Target, a head-tail adaptor protein from Acidobacteriota (possibly one domain of it): MSEAKRKEREAEAEETRTIAGRRFRRQGGGAWVDTAYQPAQATVNVRRGSEQFRALVADTPELRSIANAFSGEVIVVWQGRAYRIR

Starting minibinder, 68 residues: NIPDLDLDFDPADLTEAEAEGQFELFLRLLRFIRRNRLPLSDEQRAQLRRVYRAFQAAFREHRRARNQ

The two are predicted to dock like this:
């Protein structure tokens, strides 16, 4: 097997995860970004540990699962809003 | 304890789309506080009131800009 084929497979394999029905791609800075996110889309920024975060995930177990699956910044598109959880 | 509010922005500085999303999250927080009967000091209550007013002012400004 050639080096070029192996490197191509490694690059492809590194890039995505599916959590709670949403697909995420890792960006170069280490953030995980929902594949439905469009770069011009406004985000709702929320810090883990804030009361806003507690309120958000209290009604939305899928967002709790997503926030728990990643240790750093994640952008998730949920019900028409892009949340930047940091 | 409400001091853990994530407000590293001023509502007046948000675009309309940003303000709509952040306000929706703020209202969800207010409902969460009421539903769970979380105790609030007078200072915390005043802070929440100030944030609410800041969002409403931002929305009035956006409406005014659209009508020009």
């Amino acid at each position: 097997m050639s080096e070029a084929k192996r490197k191509e497979r490694e690059a492809e394999a590194e890039e995505t995860r599916t959590i709670a029905g949403r697909r995420f791609r890792r960006q170069g800075g280490g953030a995980w970004v929902d594949t439905a996110y469009q770069p011009a889309q406004a985000t709702v920024n929320v810090r883990r540990g804030s009361e806003q975060f507690r309120a958000l995930v209290a009604d939305t177990p899928e967002l709790r699962s997503i926030a728990n699956a990643f240790s750093g910044e994640v952008i998730v598109v949920w019900q028409g809003r892009a949340y930047r959880i940091r | 304890n409400i001091p853990d509010l994530d407000l590293d922005f001023d509502p007046a500085d948000l675009t309309e789309a940003e303000a709509e999303g952040q306000f929706e999250l703020f209202l969800r927080l207010l409902r969460f506080i009421r539903r769970n009967r979380l105790p609030l000091s007078d200072e915390q209550r005043a802070q929440l009131r100030r944030v609410y007013r800041a969002f409403q002012a931002a929305f009035r400004e956006h409406r005014r800009a659209r009508n020009q």

The site combined a helical face of the target, from E51 to D59, with strand residues including V44 to R47, R81 and R86. The binder laid its first helix across both parts, while its N-terminal loop ran past target R47, E51 and Q52. All structures and changes in binding described here were computed, not measured. Each mutant carried one swap made on the baseline, the best design up to that point.

## L25F

Once L25F was made, the predicted interaction was severely undermined. Binder L25, in the first helix, nestled among target V44, V46, Q52 and L56. Phenylalanine reached the same residues, but binder Q22 lost its hydrogen bond to the target's N45 backbone, and binder L29 and F32 lost some packing. The larger ring probably pushed the helix out of place.

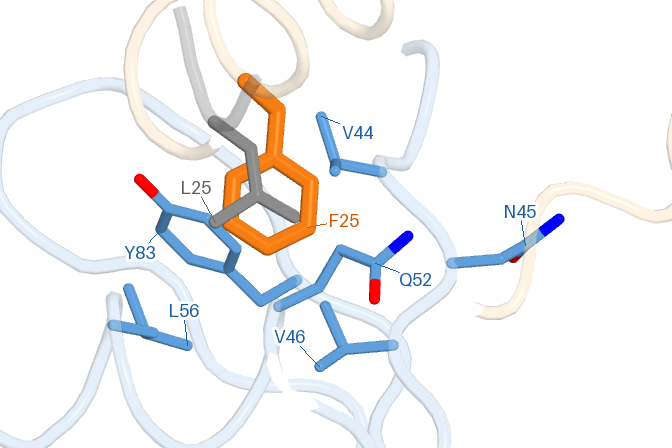
L25F beside target V44, V46, Q52 and L56, with the old side chain gray, the new one orange and target residues blue. Only one of the repeated predictions is pictured each time, with dashes for its possible hydrogen bonds; the text counts only contacts that most of the models share.

## D8E

For predicted binding, D8E was inconsequential. The longer acid kept this loop position's salt bridge to target R86 and added one to R47, while binder D6 lost a backbone hydrogen bond to target Q52. Gain and loss may have cancelled.

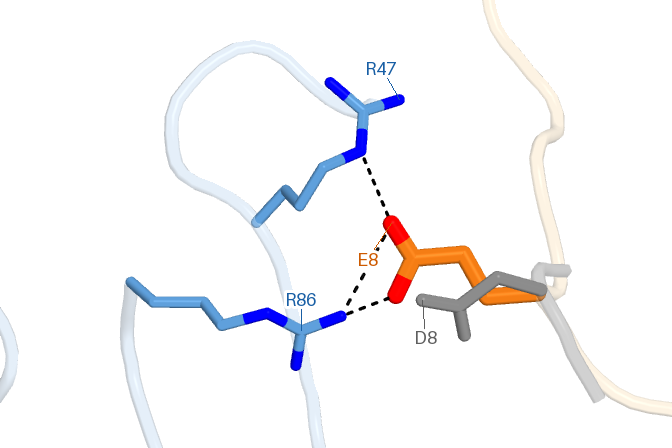
D8E with target R47 and R86.

## N1Q

With N1Q, the binder was expected to bind about as well as before. Neither amide at the tip of the chain held on to the target, and the loss of binder D6's packing against target R47 had no evident cost.

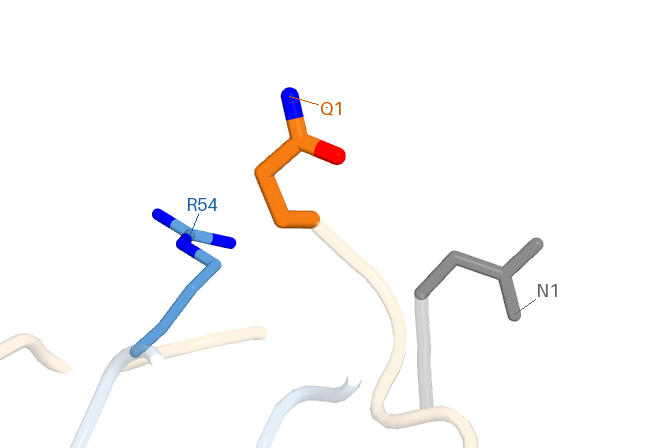
N1Q near target R54, with the old binder overlaid on the new pose.

## D6A

Judged against the baseline, D6A left modelled binding essentially unchanged. Binder D6 had engaged target V46, R47, Q52 and R86, whereas alanine made no lasting contact. A new salt bridge from binder D8 to target R47 may have compensated. A well-connected residue can still be dispensable.

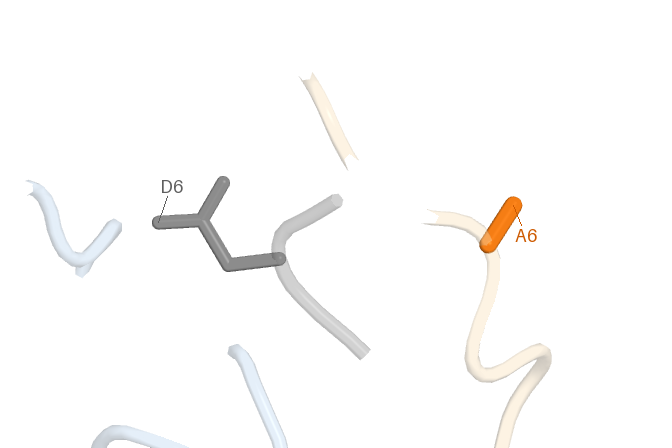
D6A, with the old binder overlaid on the new pose and no target residue close enough to draw.

## F32L

The F32L mutant was predicted to bind more weakly than the baseline. Binder F32 rested against R54, A55 and A58 on the target helix. Leucine missed A58, and binder L25 and R28 also lost packing, suggesting that a flat ring seated the helix better than a branched side chain.

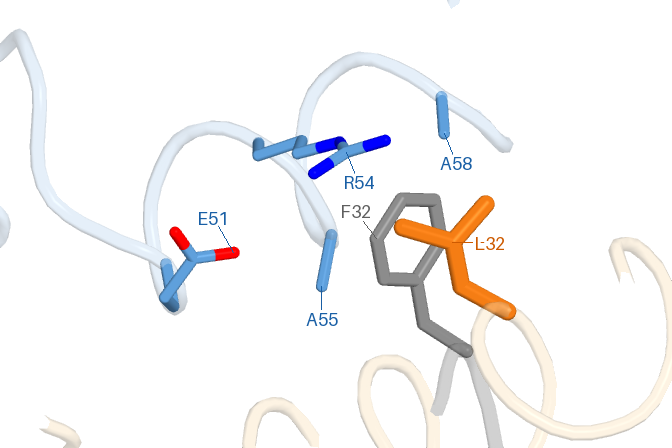
F32L with target E51, R54, A55 and A58.

## Q22L

With Q22L, computed binding deteriorated sharply. Binder Q22 had lain against target V44 and hydrogen-bonded to the backbone of N45, which leucine's hydrocarbon side chain cannot do. That loss was a plausible cause, but the mutant could not be placed reliably on the target, so its contacts remained unknown.

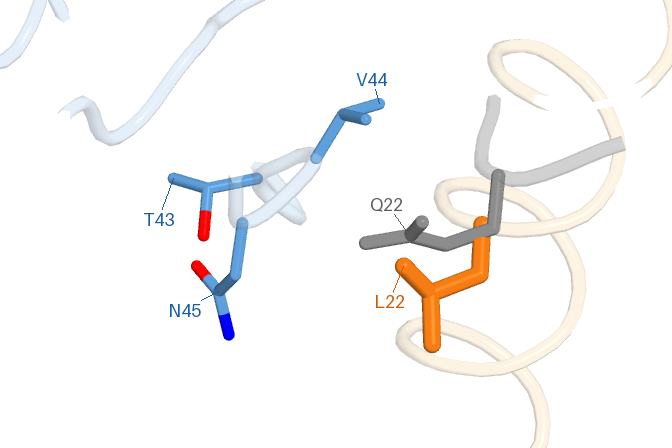
Q22L with target T43, V44 and N45.

## L27Q

Once L27Q was made, the predicted interaction was strengthened, and this mutant became the baseline. Neither residue at this helix position consistently touched the target, so direct contacts did not explain the gain. Elsewhere, binder D4 met target S50, binder E18 met target A42, and binder L5 formed a backbone hydrogen bond to target Q52, while binder R28 and L29 left target A55. The swap may have shifted how the binder sat.

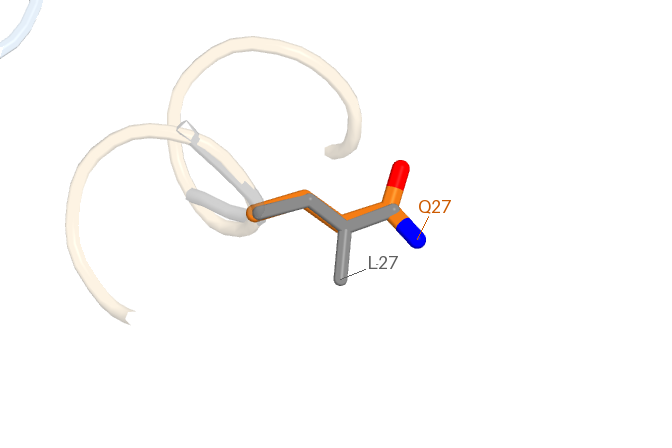
L27Q, with no target residue near enough to show.

## D6F

D6F was harmful to predicted binding. In this baseline, binder D6 touched target S50 and formed a salt bridge with R47; phenylalanine kept only the backbone hydrogen bond to target Q52. Since alanine had been tolerated, albeit on the earlier baseline, a bulky ring in polar surroundings seemed a likelier cause than lost charge alone.

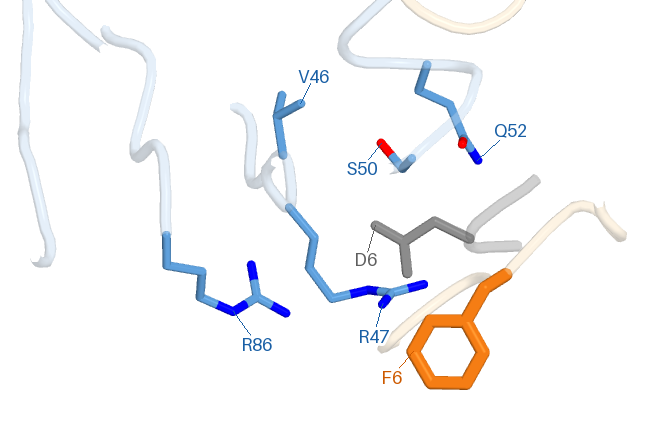
D6F with target R47, S50, Q52 and R86.

## F32H

As for F32H, the binder ended up binding better in the prediction, and the swap joined L27Q in the baseline. Histidine stayed against target R54 and A55, gave up A58, and gained packing and a hydrogen bond with E51. It apparently supplied a flat ring that could also partner the target's acid. Losing A58 was therefore unlikely to be the whole explanation for leucine's result.

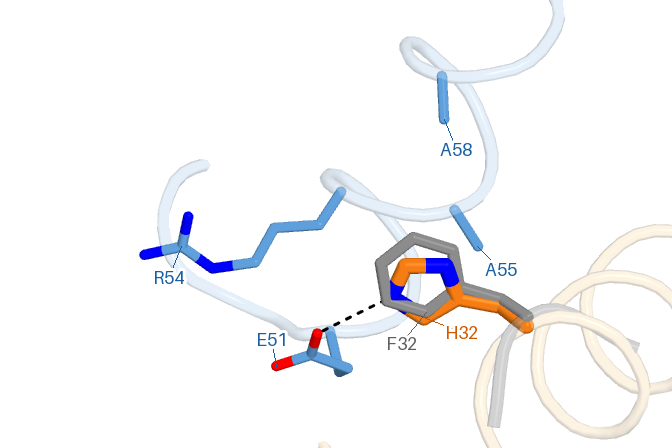
F32H with target E51, R54, A55 and A58.

## P3S

Against the new baseline, P3S conferred no real change in expected binding. The loop proline had leaned on target E51, whereas serine only grazed R54. Binder H32 also lost its packing against target R54, so neither lost contact appeared essential.

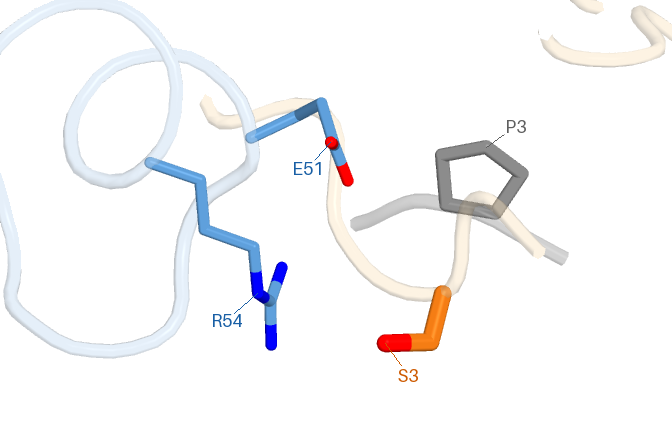
P3S with target E51 and R54.

## E20Q

The E20Q mutant and the baseline were roughly equivalent in computed binding. Acid and amide alike only brushed target R81, so removing this charge from the helix probably sacrificed little.

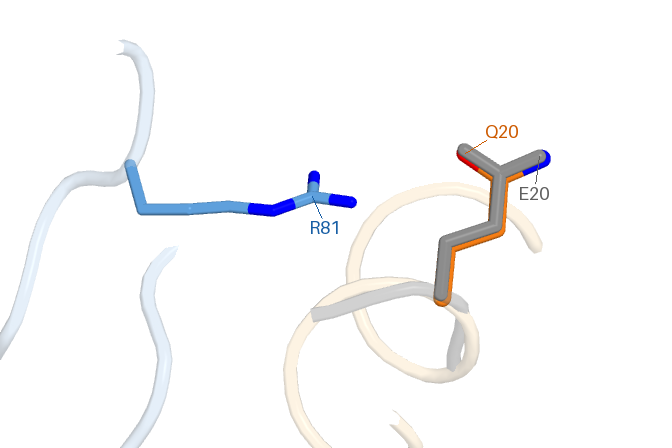
E20Q with target R81.

## E24D

With E24D, predicted binding held steady. The shorter acid preserved the salt bridge to target R81 and also packed against it, while binder L5 gained contact with target E51. Either length seemed adequate to pair the charges.

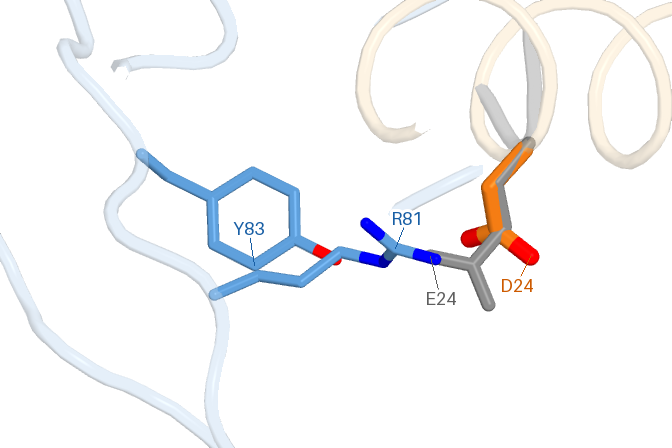
E24D with target R81 and Y83.

## R28T

Once R28T was made, the modelled interaction was preserved at about the baseline's strength. Binder R28 had lain along target A55 and L56 and formed a salt bridge with D59; threonine kept only A55. Binder H32 also slipped off target R54. Surface salt bridges often contribute little because water competes for both charges, which may have applied here.

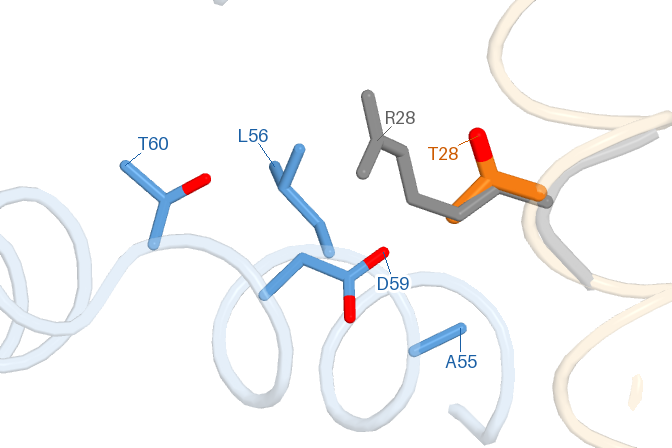
R28T with target A55, L56, D59 and T60.

## L25T

For predicted binding, L25T was detrimental. Leucine had spanned target V44, V46 and Q52, but the smaller, more polar threonine reached only V44. Binder Q22 lost its bond to target N45, and new contacts from the binder's loop did not make up the difference. Together with L25F, this suggested a hydrophobic patch suited to leucine's size and shape.

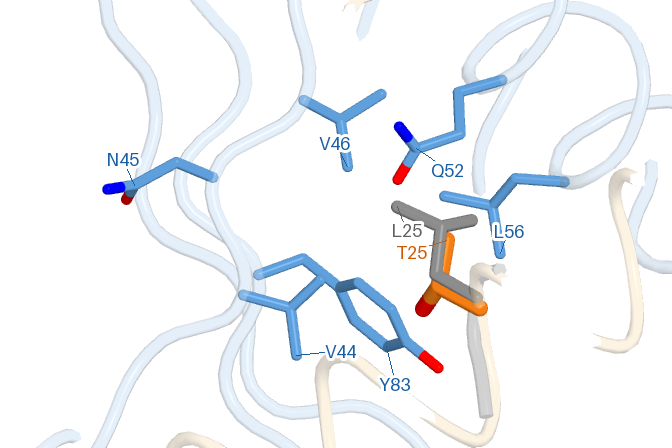
L25T with target V44, N45, V46 and Q52.

## A17T

As for A17T, the binder was predicted to bind about as well as before. Alanine skimmed target A42, and threonine skimmed both A42 and R81, consistent with a tolerant helix position at the rim of the site.

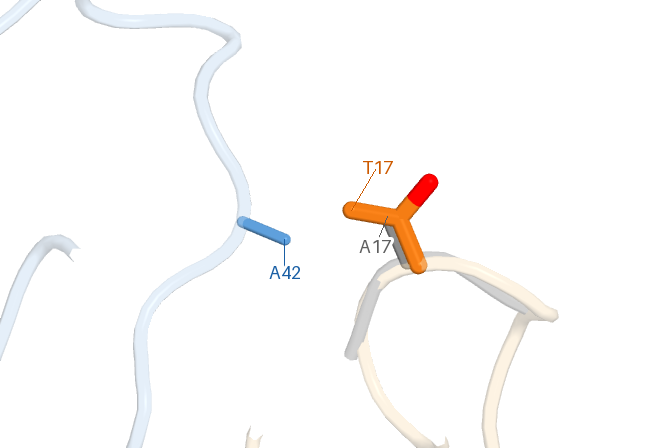
A17T with target A42.

## G21W

Judged against the baseline, G21W greatly diminished predicted binding. Glycine, which has no side chain, had sat just within reach of target V44 and R81. Tryptophan pressed against both, as well as T43, A82 and Y83. However, binder Q22 and D6 lost their hydrogen bonds to target N45 and Q52, respectively, and binder L25 left target V46. Despite some new loop contacts, the ring probably acted as a wedge under the helix.

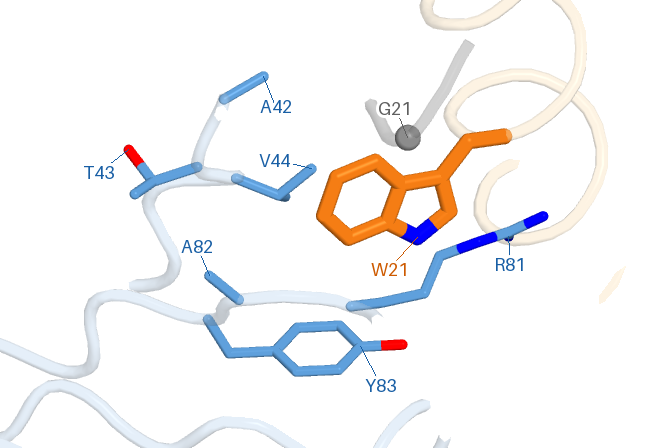
G21W with target T43, V44, R81, A82 and Y83.

## The final design

The best design carried L27Q and F32H: NIPDLDLDFDPADLTEAEAEGQFELFQRLLRHIRRNRLPLSDEQRAQLRRVYRAFQAAFREHRRARNQ

It was predicted to bind far better than the start, and its interface was modelled with confidence.

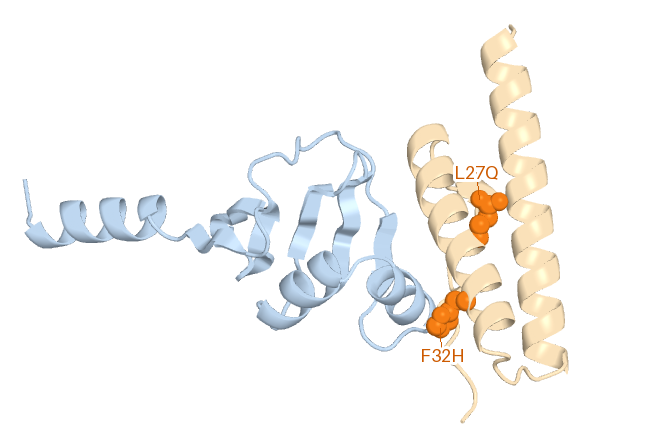
The final complex, with the target pale blue, the binder pale orange and the side chains that differ from the start as orange spheres.

## What the predictions favored

The predictions favored a binder helix seated closely against the target strand at V44 to V46. That meant a tiny residue at binder position 21, glutamine at 22 to bond with the target's N45 backbone, and leucine at 25 to cover the valines. Binder position 32 did best with a polar ring that could hydrogen-bond to target E51, and glutamine beat leucine at binder position 27, apparently indirectly.

Around this core, acids at binder positions 4, 6 and 24 paired with target R47, R86 and R81, although the acid at 6 could be spared in the starting design. Binder positions 1, 3, 8, 17, 20 and 28 tolerated the one swap tried at each. The changes to avoid were bulky rings at binder positions 6, 21 and 25, a small polar residue at 25, and leucine at 22 or 32. Every mutant that lost the hydrogen bond from binder Q22 to target N45 was predicted to bind worse, whatever contacts it gained.